Designing a nanobody against a TfoX/Sxy family regulator

The target was a TfoX/Sxy family transcriptional regulator of competence genes from Cocleimonas, possibly a single domain of it.

Target sequence: MSVSAEYLAYIQDLLCDVPDVSVKAFFGGKSLRSRYRVSPEGEYQEQLEEIQFAMIIDDVLYFVVDDQSRPKYETLGMTPFEYEKKTGTVKVRKFYTAPESCFEDQDVMHEWAKEALQAASRSQ

Starting nanobody, numbered sequentially along its chain: QVQLQESGGGLVQAGGSLRLSCAASGTIGRIYFMGWYRQAPGKEREFVATIFRRGFTRYADSVKGRFTISRDNAKNTVYLQMNSLKPEDTAVYYCAVGVLLPGTGGRFYQYWGQGTQVTVSS

Predicted complex (target, then binder):
């Protein structure tokens, strides 16, 4: 239904090495955004516009993926965000669940979040 | 399959102190956070304090400087030291524990205690 304050605080703490993370309402959950893009070389580059790299819905963290990054997620068994309509299940293939290892290790969380921001940067 | 047992509530004069304890038992798994919430009559349950696995703490503005959350990881027990108590702190205090459910993509489940009454008389 919603995003608990405790879950959000935990995620924000784990994201401490992603520069300038902000939170906005999004589809009944929260959008995680940064004013930094990530270059093809993997460097953070400040910009004026915020880029969404993740979202939280019902206390589940999802990262932005694109066609280049999605196969890595699928190989690891991650799945797209889904919701139910009267006509069936809708899969939102822009957002995949974060690997569980992210929640145990801040450096792993940073690596995956940076790659998500890089994927989002390719779509600008 | 986590059971939570709160203790330490009671009646105290304004300006006094109480220390709440909450022990977690059962099939505990990986605890992400432990925390305290409270509910006064006729009001919604509100956040008081949390302590996260990495040791960071967060507090409601109304209790900052007066309440201190801490934990004993060996005992899976969280504590809330409540100093300078006010009549406004009167409420049932609930322990909460957030744990990771394996295979859920980072979803956690939050367990709740049955609550312990804190009453602050003026």
């Amino acid at each position: 239904m919603s995003v608990s304050a405790e879950y959000l605080a935990y995620i924000q703490d784990l994201l401490c090495d992603v520069p300038d993370v902000s939170v906005k309402a999004f589809f009944g959950g929260k959008s995680l955004r940064s004013r930094y893009r990530v270059s093809p070389e993997g460097e953070y580059q400040e910009q004026l516009e915020e880029i969404q790299f993740a979202m939280i819905i019902d206390d589940v963290l999802y990262f932005v993926v694109d066609d280049q990054s999605r196969p890595k997620y699928e190989t690891l068994g991650m799945t797209p965000f889904e919701y139910e309509k009267k006509t069936g299940t809708v899969k939102v293939r822009k957002f995949y669940t974060a690997p569980e290892s992210c929640f145990e290790d801040q450096d792993v969380m940073h690596e995956w979040a940076k790659e998500a921001l890089q994927a989002a940067s390719r779509s600008q | 399959q986590v059971q939570l047992q709160e203790s330490g509530g009671g009646l105290v004069q304004a300006g006094g102190s109480l220390r709440l304890s909450c022990a977690a038992s059962g099939t505990i798994g990986r605890i992400y956070f432990m925390g305290w919430y409270r509910q006064a009559p006729g009001k919604e349950r509100e956040f008081v304090a949390t302590i996260f696995r990495r040791g960071f703490t967060r507090y409601a503005d109304s209790v900052k400087g007066r309440f201190t959350i801490s934990r004993d990881n060996a005992k899976n027990t969280v504590y809330l030291q409540m100093n300078s108590l006010k009549p406004e702190d009167t409420a049932v205090y609930y322990c909460a524990v957030g744990v990771l459910l394996p295979g859920t993509g980072g979803r956690f489940y939050q367990y709740w205690g049955q609550g312990t009454q804190v009453t602050v008389s003026s």

All structures and binding effects described here were predicted by computation, and none was measured experimentally.

Step 1. Mutating R to Y at position 54, in CDR2, was predicted to stabilize the complex. The arginine had formed a salt bridge with target D13. The tyrosine instead lay against target D13, L14 and Q106 and hydrogen-bonded to D13 through its backbone, while binder F52 and R53 also gained contacts with D13. Broader coverage of this partly nonpolar patch probably outweighed the losses, which included the salt bridge from binder R30 to target E104. This design became the baseline.

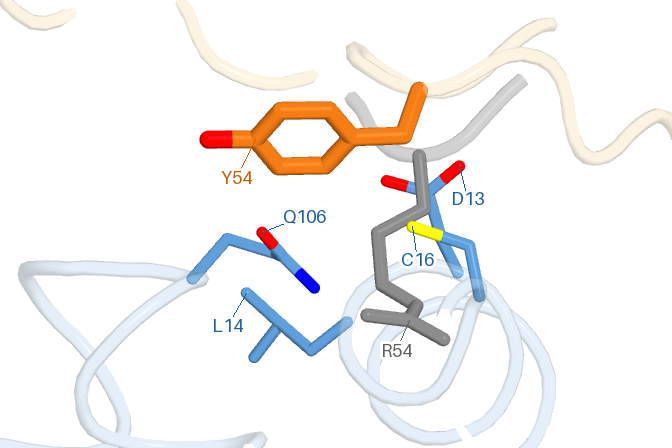
R to Y at position 54 near target D13, L14 and Q106, with the old side chain in gray, the new one in orange and target residues in blue. Each close-up shows one of several predicted models, with close polar atoms joined by dashes; some don't hold up in repeat predictions, and the text doesn't count them.

Step 2. With Y to R at position 54, F to R at position 56 and G to P at position 105, the modelled interface deteriorated sharply. No reliable binding mode was found. Both CDR2 rings covering target D13 were gone, and proline, lacking an amide hydrogen, may have disrupted the backbone hydrogen bond from CDR3 to target E100. Their separate effects were unknown, and the baseline stayed.

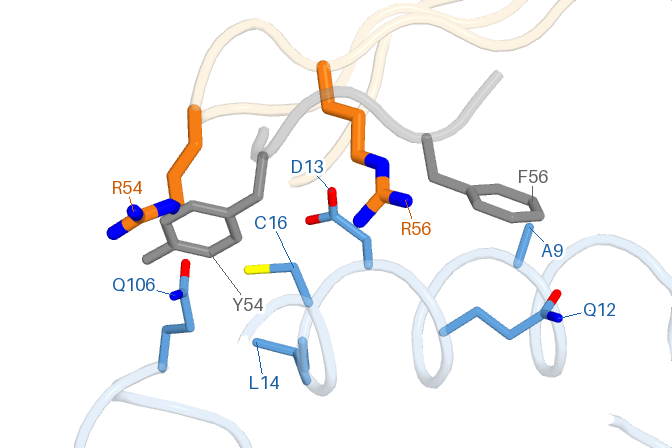
Y to R at position 54 and F to R at position 56, with target A9, Q12, D13, L14 and Q106.

Step 3. F to N at position 56 was predicted to destabilize the complex and was not kept. The phenylalanine had rested on target A9, Q12 and D13, whereas the small, polar asparagine made no lasting contact. The nanobody shifted, and binder R53 and Y54 lost their backbone hydrogen bonds to D13, suggesting that the ring had helped seat CDR2 on the target helix.

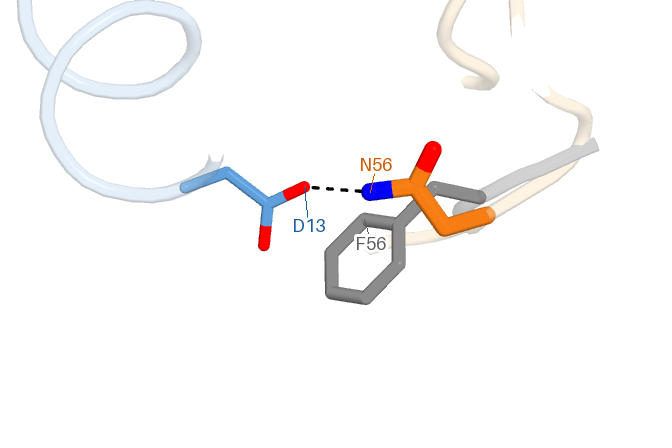
F to N at position 56, with target D13.

Step 4. G to Y at position 55, R to H at position 58, G to F at position 105 and F to V at position 108 were together predicted to destabilize the complex severely. The variant could not be placed with confidence and was dropped. Bulky rings replaced two binder glycines whose backbones had bonded to target D13 and E100. The mutations also endangered binder R58's salt bridge with target E6 and binder F108's contact with target Y10, so no single cause stood out.

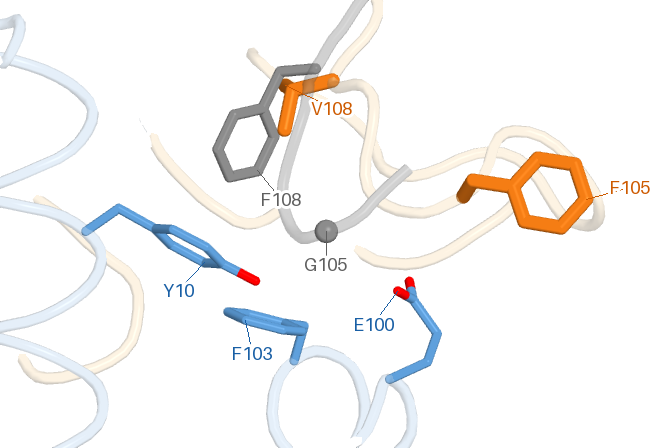
G to F at position 105 and F to V at position 108, with target Y10, E100 and F103.

Step 5. After F to L at position 52, Y to L at position 54 and F to L at position 56, the modelled interface deteriorated. The nanobody moved: binder L52 kept only target Y10, L54 met target D105, and L56 just grazed target Q106. All three had left D13, and the backbone hydrogen bonds to it from binder R53 and G55 were lost. Hydrophobicity alone apparently could not replace the flat rings, and the baseline was retained.

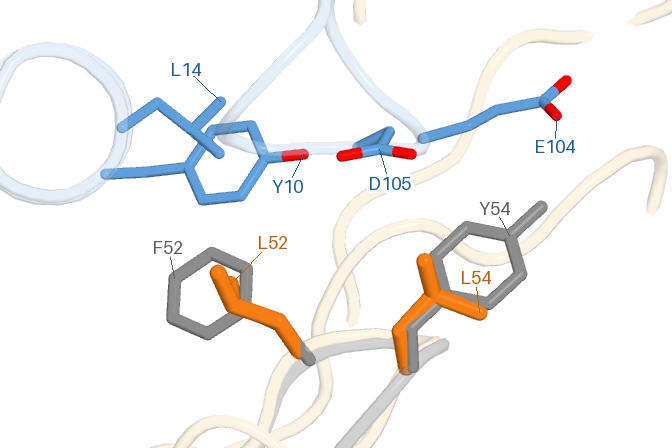
Y to L at position 54 and F to L at position 52, with target Y10, L14, E104 and D105.

Step 6. Combining F to H at position 52, G to R at position 55 and L to H at position 100 made the modelled interface deteriorate greatly. No dependable structure of the complex emerged, and the set was discarded. Binder F52 and L100 had both contacted target Y10, which the more polar histidines may have suited less well. Arginine might also have strained the loop where binder G55 bonded to target D13.

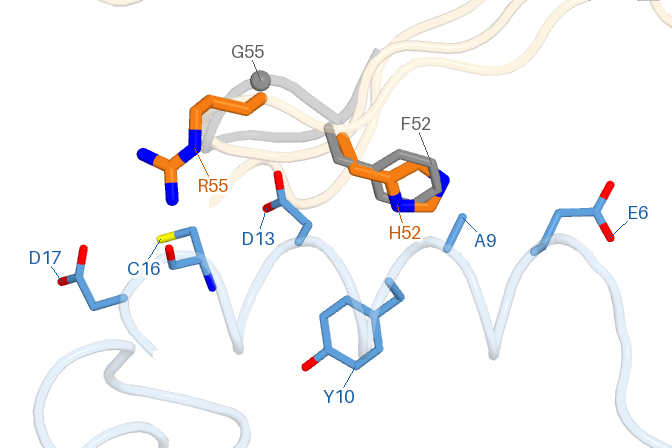
F to H at position 52 and G to R at position 55, with target A9, Y10, D13 and C16.

Step 7. On its own, F to T at position 52 was predicted to destabilize the complex strongly, so the baseline held. This CDR2 ring had spanned target A9, Y10 and D13 along one helix face. Threonine offered much less surface, which this design apparently could not make up for, and the nanobody's placement became uncertain.

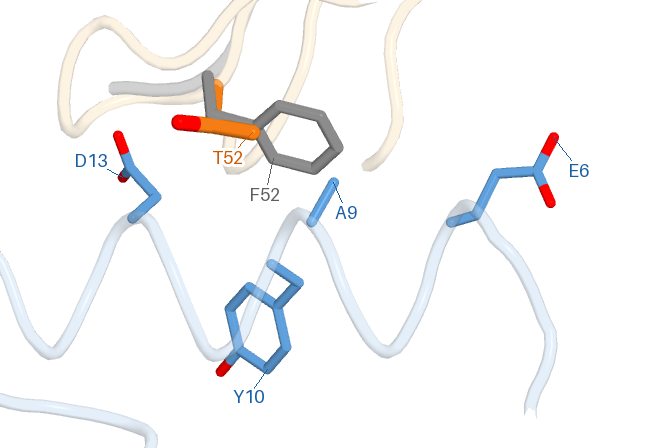
F to T at position 52, with target E6, A9, Y10 and D13.

Step 8. With Y to I at position 32, P to R at position 102 and F to Y at position 108, the modelled interface improved. In CDR1, I32 kept the contact with target Y10 but lost L14. In CDR3, Y108 still lay against Y10, and R102, like the proline, only brushed target E100 and E104. A positive charge may have suited those glutamates, but the contacts did not explain the gain. All three mutations entered the baseline.

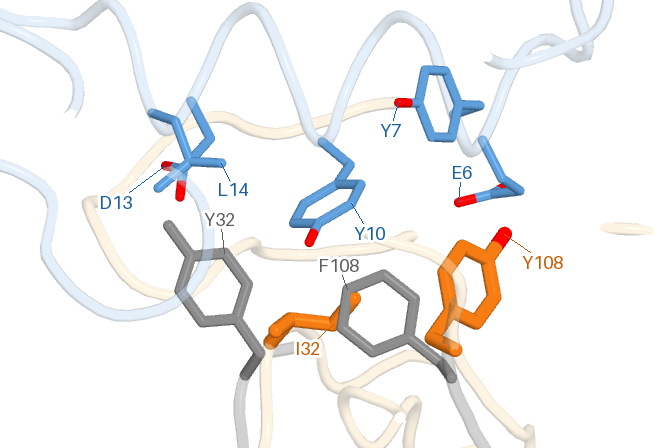
Y to I at position 32 and F to Y at position 108, with target Y7, Y10 and L14.

Step 9. Y to N at position 54 was predicted to destabilize the complex markedly and was set aside. The tyrosine had covered target D13, L14 and Q106, and in this baseline it also hydrogen-bonded to the Q106 backbone. Asparagine was probably too short to span that patch, and no convincing binding mode remained.

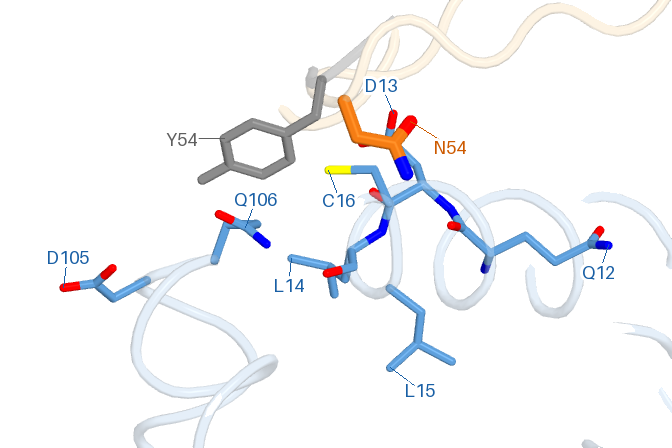
Y to N at position 54, with target D13, L14 and Q106.

Step 10. F to T at position 52 was tried on the updated baseline, and the modelled interface deteriorated drastically. Without the ring over target A9, Y10 and D13, the nanobody again had no reliable placement. The mutations from step 8 evidently did not compensate, so F52 stayed.

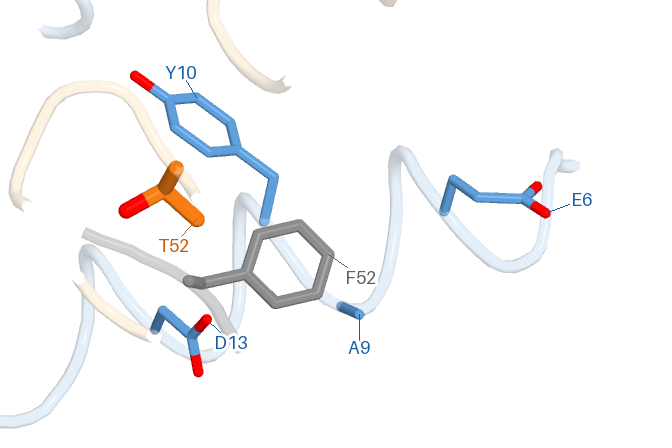
F to T at position 52 beside target E6, A9, Y10 and D13.

Step 11. T to L at position 50, G to P at position 55, G to N at position 105 and R to Q at position 107 were jointly predicted to destabilize the complex greatly. Their effects could not be separated, and none was kept. Binder T50 had only skimmed target E6, and binder R107 target D58 and V60. Replacing the glycines, whose backbones bonded to target D13 and E100, was a plausible reason that no credible complex was obtained.

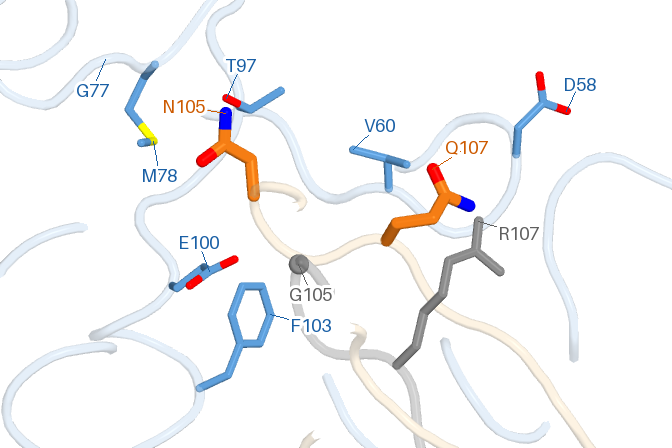
G to N at position 105 and R to Q at position 107, with target D58, V60, E100 and F103.

Step 12. R to H at position 53 with R to Y at position 58 caused the modelled interface to deteriorate severely, leaving the baseline unchanged. Binder R53 had bonded to target D13 through its backbone, and binder R58 had contacted target A5 and A9 and paired with E6. Losing two positive charges near an acidic helix may have mattered, though the complex was too uncertain to show this.

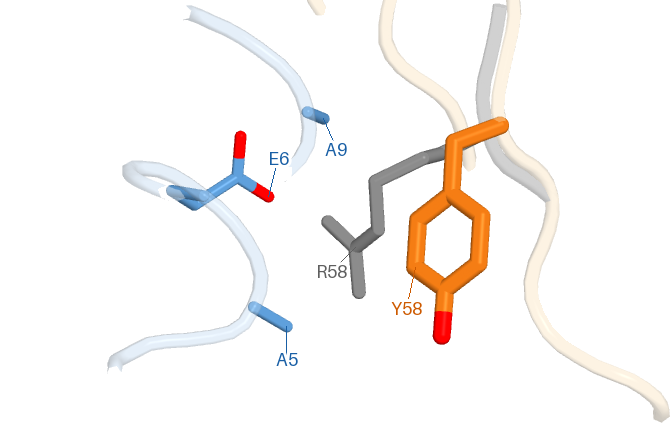
R to Y at position 58, with target A5, E6 and A9.

Step 13. Y to R at position 54, R to V at position 58 and T to G at position 104 were predicted to destabilize the complex heavily as a set, and were dropped. They removed the ring over target D13, L14 and Q106, the salt bridge with target E6, and a side chain in faint contact with target E100. With no trustworthy binding mode, the loss could not be assigned to any one of them.

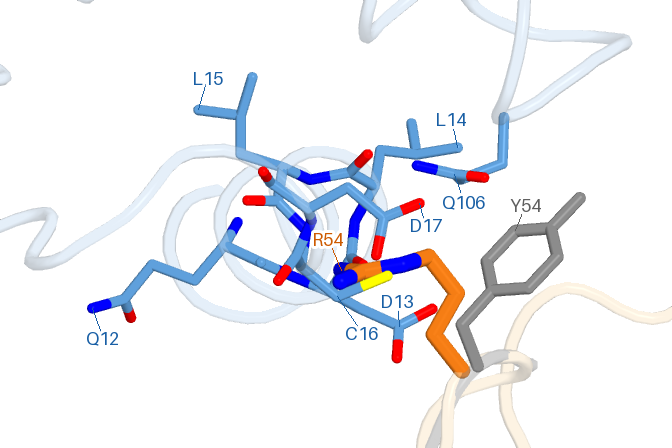
Y to R at position 54, with target D13, L14, C16 and Q106.

Step 14. When I to V at position 32 was tested, the modelled interface deteriorated steeply. The isoleucine had rested against target Y10, and valine, one carbon smaller, may have fallen short of that ring. This was only a tentative explanation for so large an effect, since the variant could not be positioned reliably. The baseline kept I32.

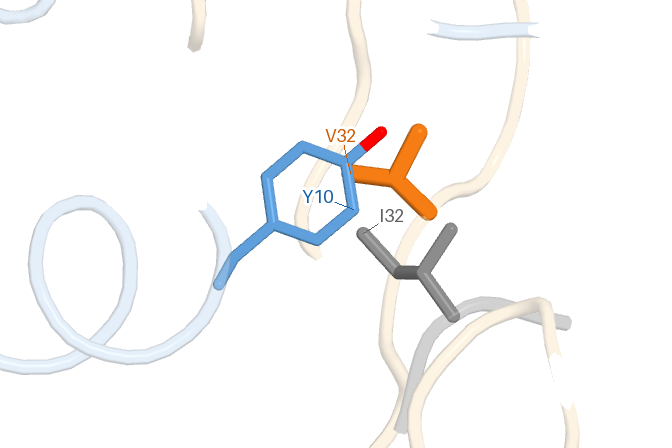
I to V at position 32, with target Y10.

Step 15. R to V at position 58 with Q to R at position 110 was predicted to stabilize the complex. Binder V58 gave up the salt bridge with target E6 and only grazed A9. However, R110 in CDR3 formed a salt bridge with E6 where glutamine had made no steady contact, and binder Y108 gained a hydrogen bond to E6 as well. The glutamate thus kept a positive partner, supplied from another loop. The pair joined the baseline.

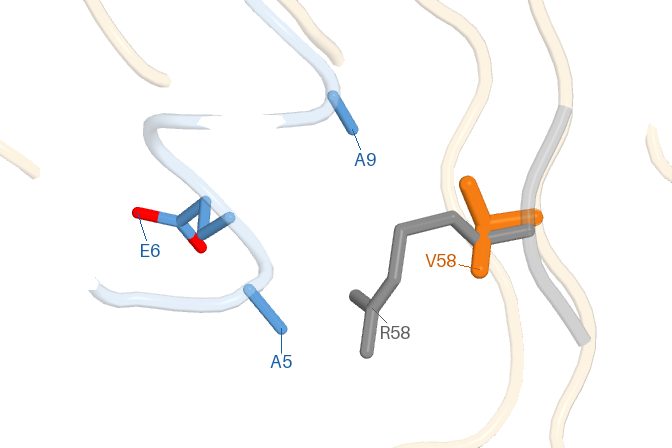
R to V at position 58, with target A5, E6 and A9.

Step 16. On this baseline, F to T at position 52 was predicted to destabilize the complex, though less severely than before. The threonine contacted target A9, Y10 and D13 and hydrogen-bonded to D13, while binder Y37, F47 and T50 gained contacts with target E6. These gains apparently did not offset the lost hydrogen bonds from binder R53 and G55 to D13 and from Y54 to target Q106. The mutation was not adopted.

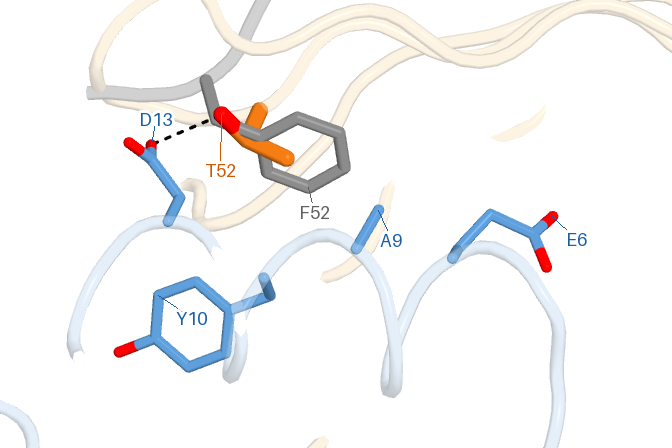
F to T at position 52 near target E6, A9, Y10 and D13.

Step 17. Y to R at position 54, made alone, caused the modelled interface to deteriorate sharply, and the baseline stood. No well-defined complex was found. Arginine could in principle pair with target D13, but in this setting it apparently could not replace the tyrosine's contacts with target L14 and Q106.

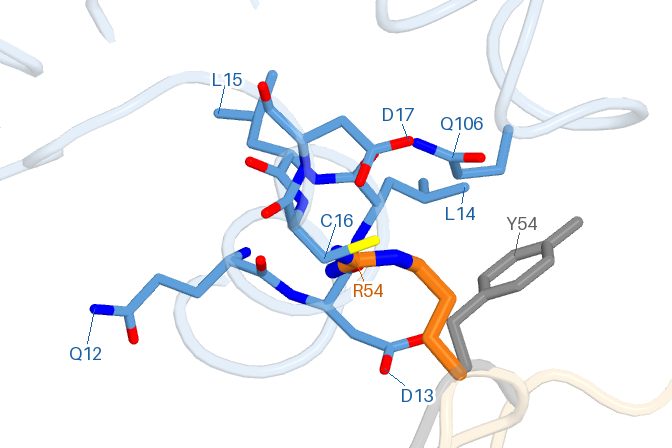
Y to R at position 54 beside target D13, L14 and Q106.

Step 18. With F to T at position 52, Y to R at position 54, T to G at position 104 and Y to E at position 109, the modelled interface improved greatly. The nanobody shifted so that binder T52 hydrogen-bonded to target D13, while R54 formed a salt bridge with D13 and bonded to its backbone. These replaced the backbone bonds from binder R53 and G55, and framework Y37 and F47 settled against target E6. Binder G104 lightly touched target M78 and A98 through E100, as well as F103, perhaps letting CDR3 lie closer. Binder E109, like the tyrosine, made no steady contact. The mutations at 52 and 54 had each been unfavorable alone, so the gain probably depended on the combination. All four were kept.

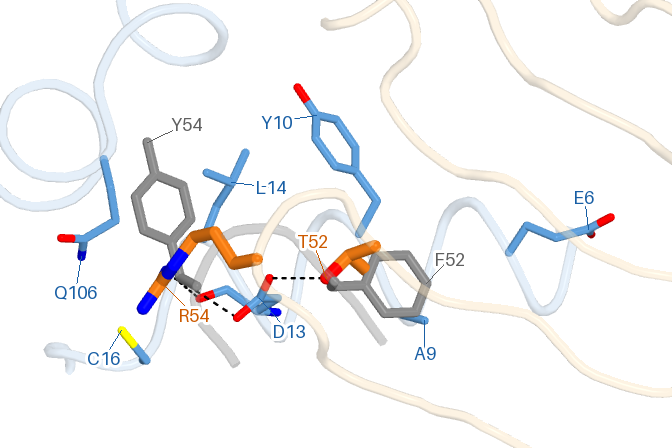
Y to R at position 54 and F to T at position 52, with target A9, Y10, D13, L14 and Q106.

The design from step 18 was the best overall, with a confidently modelled interface and far better predicted binding than the starting nanobody.

Final sequence: QVQLQESGGGLVQAGGSLRLSCAASGTIGRIIFMGWYRQAPGKEREFVATITRRGFTVYADSVKGRFTISRDNAKNTVYLQMNSLKPEDTAVYYCAVGVLLRGGGGRYERYWGQGTQVTVSS

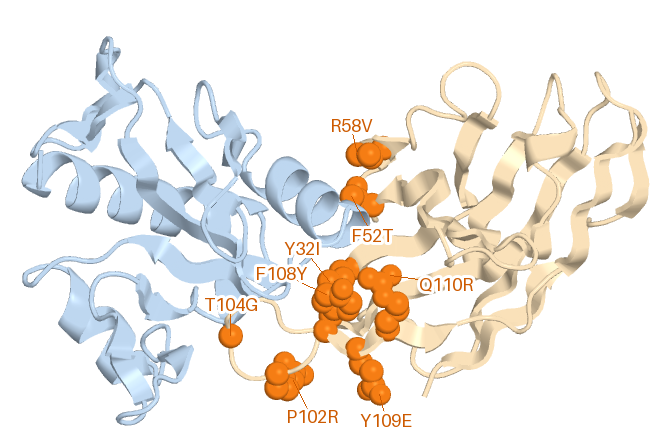
The whole final complex, with the target in pale blue, the binder in pale orange and side chains that differ from the start as orange spheres.

The predictions favored a binder that covered the target helix carrying E6, A9, Y10 and D13 and met the target's acidic residues with complementary partners. Target E6 took a salt bridge from binder R110 and a hydrogen bond from framework Y37. Target E100 and E104 paired with binder R30, and E100 also with R102. Nonpolar side chains completed the fit, with binder I32 on target Y10, F56 on target A9 and D13, and L100 on target F103. In CDR3, binder G103, G105 and G106 made backbone hydrogen bonds to target E100, Y7, L61 and A98, and Y108 lay against target Y7 and D59.

Around target D13, the predictions supported either aromatic rings at binder positions 52 and 54 or a polar threonine and arginine pair, the latter seen alongside G104 and E109. They disfavored changing only one of those two positions from the aromatic arrangement, shortening I32, replacing F56 with a small polar residue, or removing R58 without another positive partner for target E6. Every variant that replaced binder G55 or G105 also fared poorly, although those glycines were never tested alone.